# Substitutions in a minibinder against a RelE/ParE family toxin

A tryptophan on a strand, with its broad ring and hydrogen-bonding NH, is the most distinctive residue of this site. The target is a type II toxin-antitoxin system RelE/ParE family toxin from Mucilaginibacter, and the binder is a 65-residue helical protein. Every structure and outcome here is computed, and none comes from a binding measurement.

Target: MKFEIVFSDAAHETFTAIQSQILDKWGKKSVIKFEKRVLKILEIISVSPFIYEAANINVNVRKASVHKNCSCFYKIGETSITVLFFWDNRQEPM

Starting binder: MSEENRRLIREFIEAAEKGDKEKIKKVFLKLMKRPDGVEDFIEEGQKAPPPVRRIVREYTEKYFQ

Predicted starting complex, target first:
């Protein structure tokens, strides 16, 4: 069964910030590639929400790697999945 | 947001403003164990004044590995 994906306000803000950063450093083509990777991860999560490792701090928070240096954190609900935020693992604070 | 989570977030912000590092950590770890604690922390942390927001970022980076 496929779960509905919902973005928290923090997820919207962090996603947009990462898009802007990628655009500035690597250009539009790289932003499109990043967006496609995120869509692929969200599709996987919507079908198999437990496939990714639980975060140490809370078993209900999961961490999916978008790419080597970017992670997507989400929570699994009864019928929906809430994307909590995106995080650049090596970047300076935004 | 639950009354308990609201109280814990308020305590976090107050401790962050005072620079009370021990209190910040204790309150943070308690909040992370609460129902909806993670999302409430991130959402309210994004709305916080810049000095507190820096600490929110620090704890997120440290504990969400």
């Amino acid at each position: 069964m496929k779960f509905e994906i919902v973005f928290s306000d923090a997820a919207h803000e962090t996603f947009t910030a990462i898009q802007s950063q990628i655009l500035d450093k690597w250009g539009k083509k790289s932003v499109i590639k990043f967006e496609k990777r995120v869509l692929k991860i969200l599709e996987i999560i919507s079908v198999s929400p437990f496939i990714y490792e639980a975060a140490n701090i809370n078993v209900n928070v999961r961490k999916a790697s978008v790419h080597k240096n970017c992670s997507c954190f989400y929570k699994i609900g009864e019928t929906s999945i809430t994307v909590l935020f995106f995080w650049d693992n090596r970047q300076e604070p935004m | 947001m639950s009354e308990e989570n609201r109280r814990l977030i308020r305590e976090f912000i107050e401790a962050a403003e005072k620079g009370d590092k021990e209190k910040i950590k204790k309150v943070f770890l308690k909040l992370m164990k609460r129902p909806d604690g993670v999302e409430d922390f991130i959402e309210e942390g994004q709305k916080a004044p810049p000095p507190v927001r820096r600490i929110v970022r620090e704890y997120t980076e440290k504990y969400f590995q």

Each variant is made from, and compared with, the best design so far, called the parent.

## 1. Glu61 to Pro

Does this variant gain or lose predicted affinity?

Prediction: It loses affinity. Glu61, in binder helix 4, rests against target Trp87, whereas the variant cannot be placed reliably. Proline lacks a backbone NH and probably disturbs the helix.

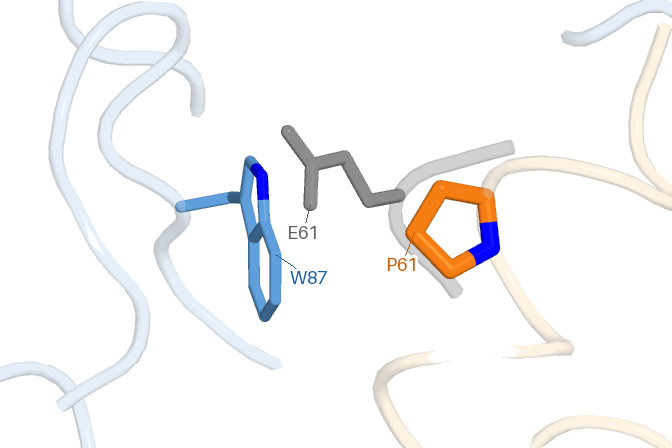
Glu61 to Pro, overlaid on the parent's pose near Trp87, with the old side chain gray, the new one orange and target residues blue. These views use one predicted model apiece and draw its polar contacts as dashes; the discussion ignores those that don't recur across predictions.

## 2. Ala48 to Gln

Could this substitution tighten the modelled hold?

Prediction: No, the hold stays similar, although the variant's pose is uncertain. Ala48 lies in a binder loop without lasting target contact, so a longer polar side chain may have little to reach. The parent stays.

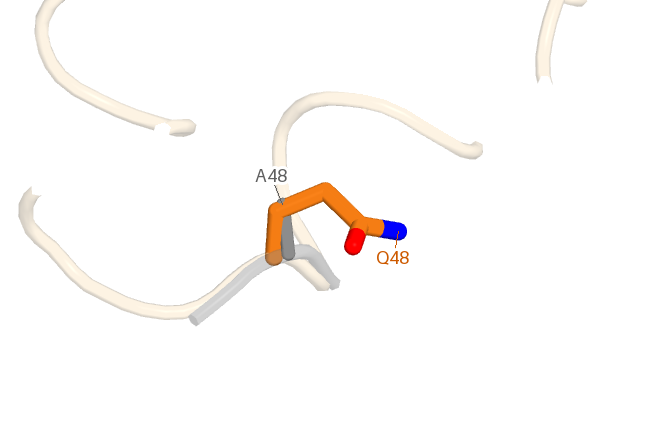
Ala48 to Gln, with no target residue near enough to draw.

## 3. Gln46 to Met

Does this substitution raise predicted binding?

Prediction: It doesn't; binding is flat. From binder helix 3, glutamine brushes target Ala10 and Glu13, and methionine brushes Glu13 and Thr14. Neither seems to bury enough surface to matter, and Gln46 remains.

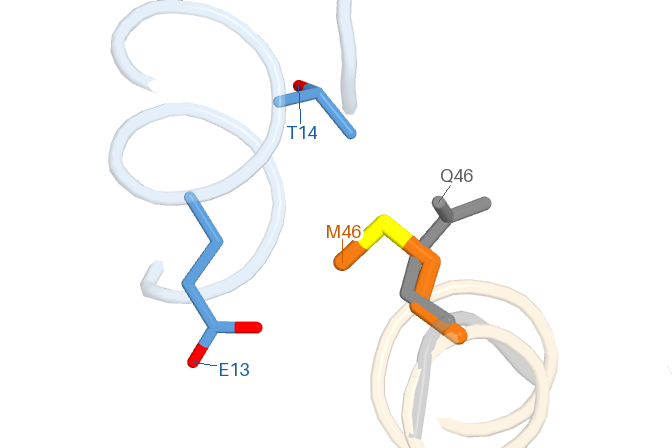
Gln46 to Met beside target Glu13 and Thr14, with the old binder overlaid on the new pose.

## 4. Glu39 to Trp

How does modelled affinity compare with the parent's?

Prediction: The variant loses affinity. Glu39, in binder helix 3, forms a salt bridge with target Lys75 and lies against Leu84. Tryptophan leaves the pose unresolved, plausibly because it removes that charge pairing and crowds the site.

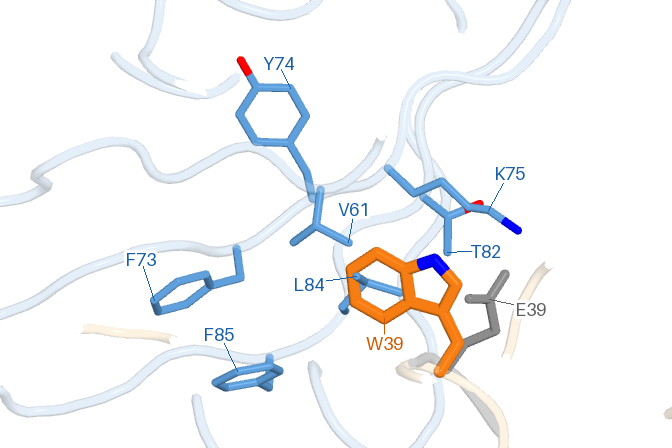
Glu39 to Trp, overlaid on the parent's pose near target Lys75, Leu84 and Phe85.

## 5. Thr60 to Ile

Could isoleucine give a tighter predicted hold?

Prediction: Yes, a tighter hold. Both side chains pack from binder helix 4 against target Phe85 and Trp87. Isoleucine keeps threonine's branching at the beta carbon but is larger and lacks the hydroxyl, which likely suits these aromatic rings. This variant becomes the parent.

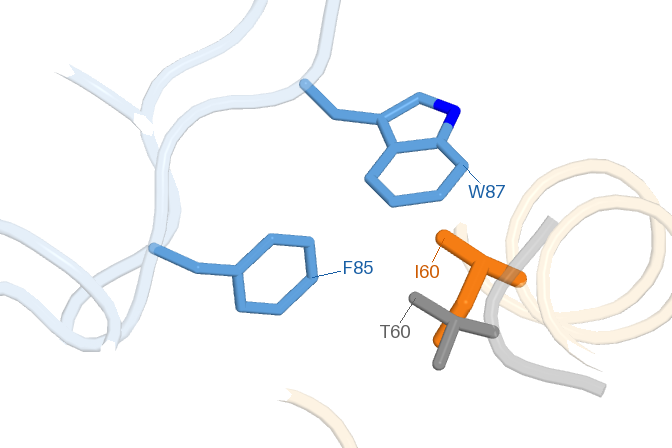
Thr60 to Ile against target Phe85 and Trp87.

## 6. Glu43 to Phe and Arg53 to Ile

Does this pair raise computed binding?

Prediction: It doesn't; it lowers it sharply. In the parent, Glu43 of helix 3 touches target Asp9 and Ala10, close to the like charges of Asp9 and Glu13. Arg53 of helix 4 leans on target Met94 and hydrogen-bonds to its backbone. The variant has no dependable pose, and neither substitution can be blamed alone.

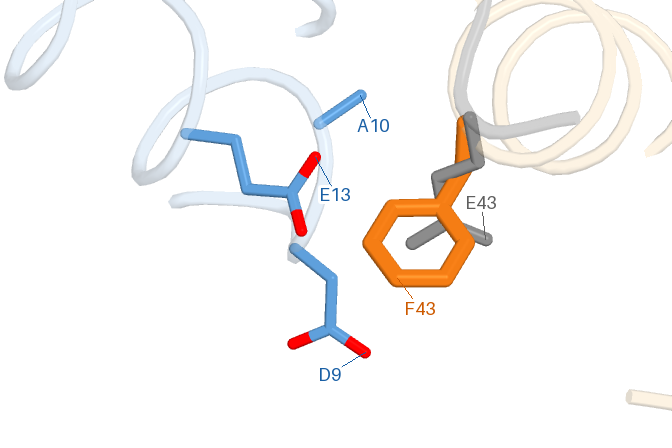
Glu43 to Phe near target Asp9, Ala10 and Glu13.

## 7. Asp36 to Asn

Is predicted affinity gained or lost?

Prediction: Neither; affinity is conserved. Asp36, in a binder loop, makes a salt bridge with target Lys75, which neutral asparagine only grazes. The bridge appears dispensable, perhaps because binder Glu39 also pairs with that lysine. The parent is kept.

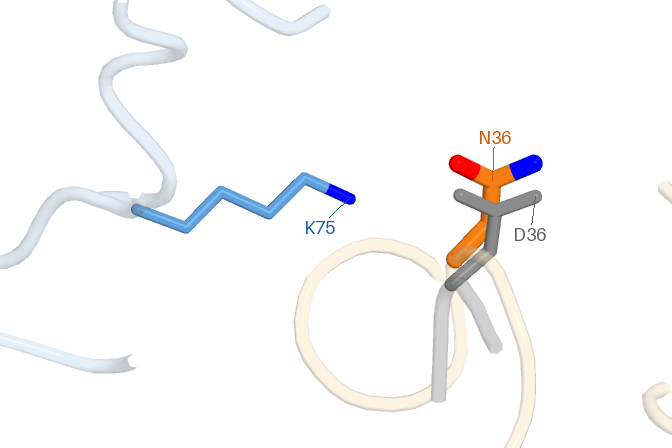
Asp36 to Asn beside target Lys75.

## 8. Arg53 to Pro

Could proline here strengthen the modelled grip?

Prediction: No, the grip is much looser. Arginine's packing and hydrogen bond with target Met94 disappear, and proline finds no stable partner. The lost contacts need not be the cause, since proline may also distort binder helix 4.

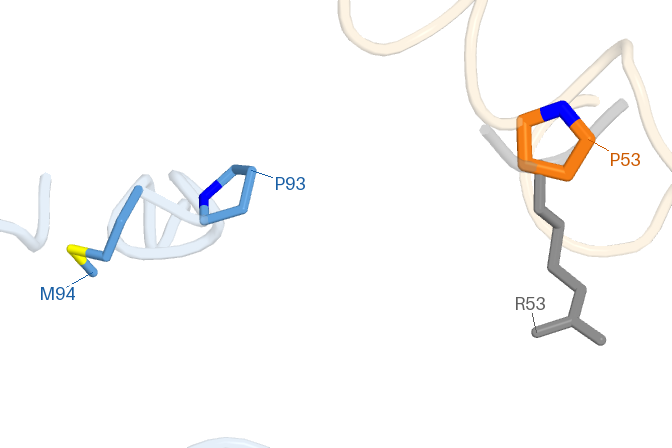
Arg53 to Pro near target Pro93 and Met94.

## 9. Arg54 to Phe

Does predicted binding rise?

Prediction: It doesn't; it falls. Arg54, in binder helix 4, only skims target Pro93, and phenylalanine makes no lasting contact. Binder Gln65 actually gains hydrogen bonds to target Lys63 and the Asn56 backbone, so the contacts do not explain the decline.

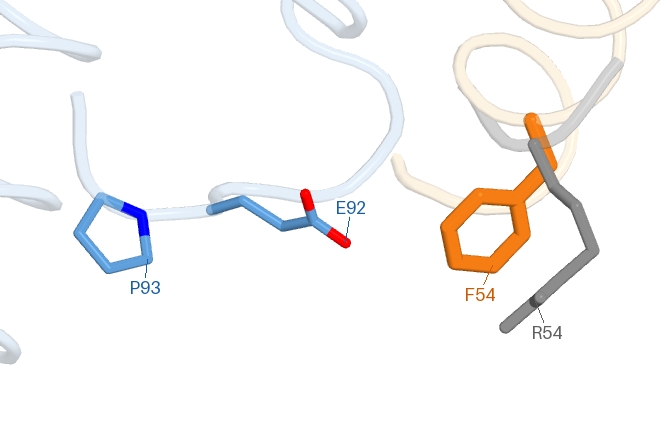
Arg54 to Phe near target Glu92 and Pro93.

## 10. Phe64 to Leu

Does the variant gain or lose computed affinity?

Prediction: It loses affinity. Phe64, in the binder's terminal loop, nestles among target Ile57, Val61, Phe73 and Phe85; leucine no longer reaches Val61. Elsewhere, binder Leu29 gains target Ile57, binder Ile42 shifts from target Ala10 to Trp87, and binder Glu61 leaves Trp87. The smaller side chain may fill this hydrophobic patch less well in this parent.

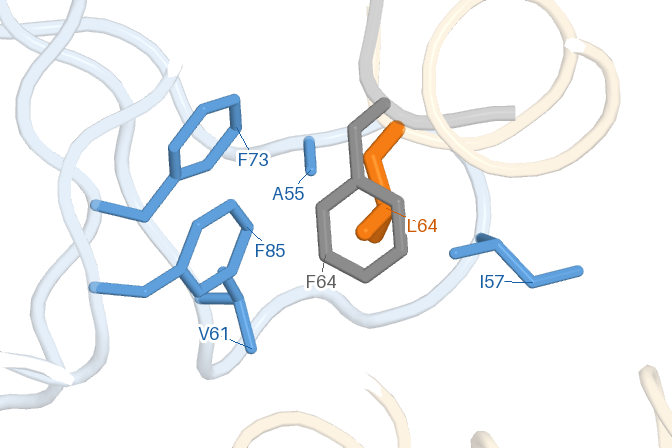
Phe64 to Leu among target Ala55, Ile57, Val61, Phe73 and Phe85.

## 11. Ile60 to Leu

Could this isomer tighten the predicted hold?

Prediction: No, the hold is far looser. Isoleucine sits against target Phe85 and Trp87, while the leucine variant has no trustworthy pose. Leucine is similarly hydrophobic but branches farther out than isoleucine or threonine, suggesting that shape matters here.

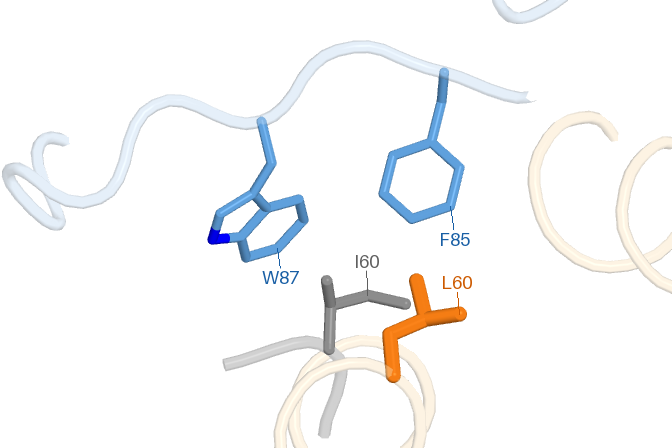
Ile60 to Leu beside target Phe85 and Trp87.

## 12. Arg53 to Lys and Glu61 to Asp

Do these substitutions raise modelled binding?

Prediction: They do, by a large margin. Both lie in binder helix 4 and preserve charge. Lys53 gives up arginine's contacts with target Met94, while the shorter Asp61 hydrogen-bonds to target Trp87, where glutamate merely packed. That bond is a plausible contributor, but neither substitution is tested alone. Evidently the Met94 contacts are not essential. Both substitutions carry forward.

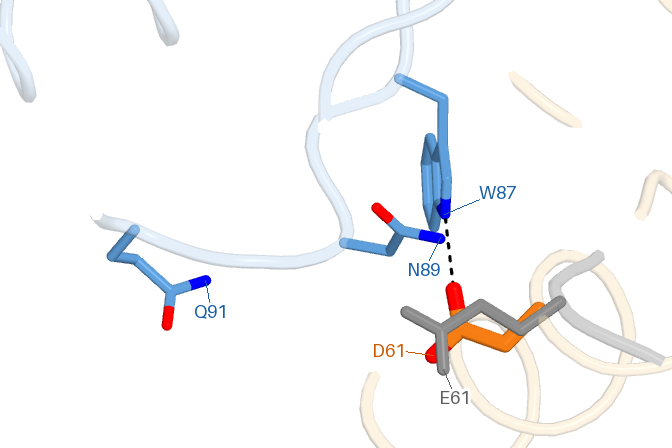
Glu61 to Asp near target Trp87, Asn89 and Gln91.

## 13. Glu43 to Tyr and Phe64 to Leu

Does this pair gain or lose predicted affinity?

Prediction: Neither; affinity is conserved. Binder Tyr43 replaces a like-charge clash with packing on target Asp9, Ala10 and Glu13. Binder Leu64 keeps phenylalanine's current partners, target Ile57, Phe73 and Phe85, while binder Leu29 and Ile42 pick up target Ile57 and Trp87, respectively. Tyrosine may offset a cost of leucine, or leucine may cost little in this newer parent. Neither is adopted.

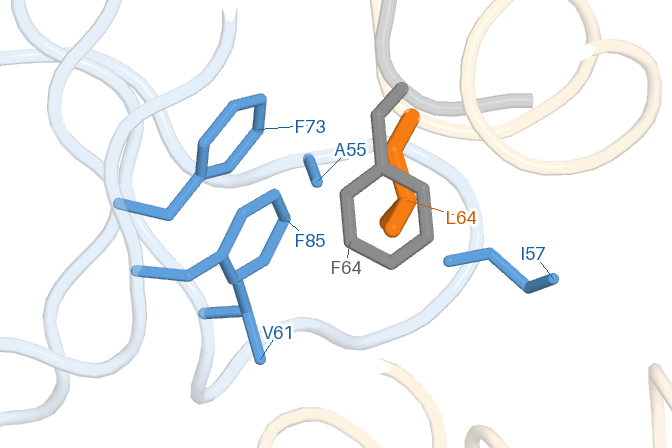
Phe64 to Leu, in the double variant, among target Ala55, Ile57, Val61, Phe73 and Phe85.

## 14. Val38 to Lys

Could lysine give a firmer computed hold?

Prediction: No, a much weaker one. Val38, in binder helix 3, packs against target Phe85, and the variant cannot be positioned with confidence. A long, charged side chain is probably costly to bury against this nonpolar surface.

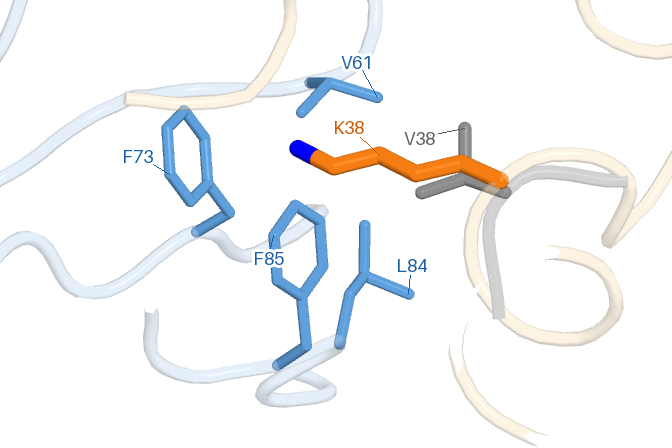
Val38 to Lys, overlaid on the parent's pose near target Val61, Phe73, Leu84 and Phe85.

## 15. Lys33 to His

Does histidine raise predicted binding?

Prediction: It does. Lys33, in binder helix 2, has only glancing contact with target Asn58. Histidine packs against Asn58 and hydrogen-bonds to the backbone of target Ile57. Its compact polar ring seems to fit this loop better than a flexible lysine, and the variant becomes the parent.

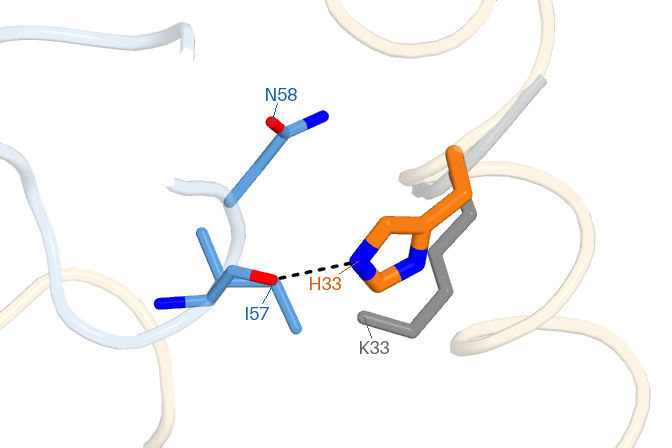
Lys33 to His beside target Ile57 and Asn58.

## 16. Phe28 to Val and Gln46 to Lys

Is modelled affinity gained or lost?

Prediction: Much of it is lost. In the parent, Phe28 of helix 2 lightly touches target Ile57, and Gln46 of helix 3 rests on target Thr14. The variant's pose is unreliable. Shrinking phenylalanine might loosen the binder's own core, but the two effects cannot be separated.

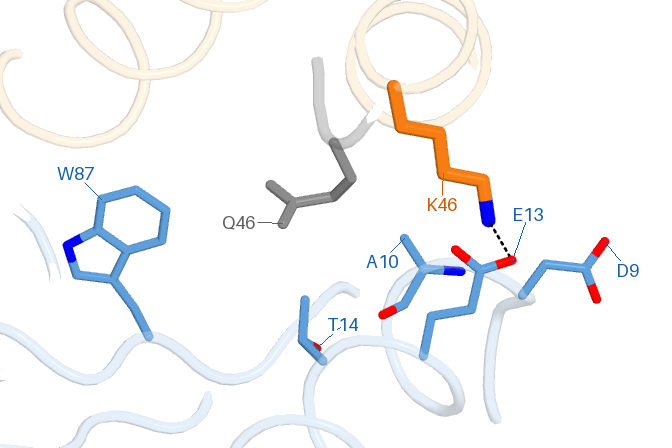
Gln46 to Lys near target Asp9, Ala10, Glu13, Thr14 and Trp87.

## What the target wants

The best design comes from variant 15 and carries Lys33 to His, Arg53 to Lys, Thr60 to Ile and Glu61 to Asp. It has a confidently modelled interface and is predicted to bind far better than the start.

Final binder: MSEENRRLIREFIEAAEKGDKEKIKKVFLKLMHRPDGVEDFIEEGQKAPPPVKRIVREYIDKYFQ

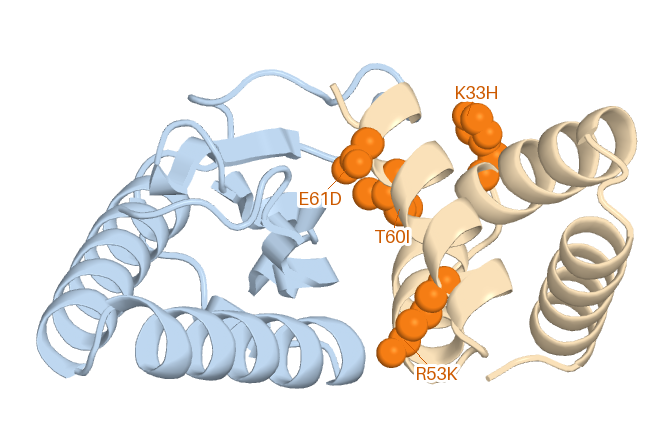
The final complex, with the target pale blue, the binder pale orange and side chains that differ from the start as orange spheres.

The predictions favor nonpolar side chains over the target's hydrophobic strand residues. Binder Ile60 covers target Phe85 and Trp87, Val38 covers Leu84 and Phe85, Ile42 meets Ala10 and Phe85, and Phe64 lies among Ile57, Phe73 and Phe85. Position 60 does best with a beta-branched hydrophobe.

Around that core, the models favor well-placed polar groups. Binder Asp61, introduced with Lys53, hydrogen-bonds to target Trp87, and binder Arg57 packs on that ring while bonding to the target's Asp88 backbone. Binder Glu39 pairs with target Lys75, whereas the charge of binder Asp36 appears optional. The target's loop from Asn56 to Asn58 is held by the binder's His33 side chain and by the backbones of Met32, Tyr63 and Gln65.

The predictions argue against proline at binder positions 53 and 61 in helix 4, lysine at 38, tryptophan at 39, phenylalanine at 54, and leucine at 60 or, as a lone substitution, at 64.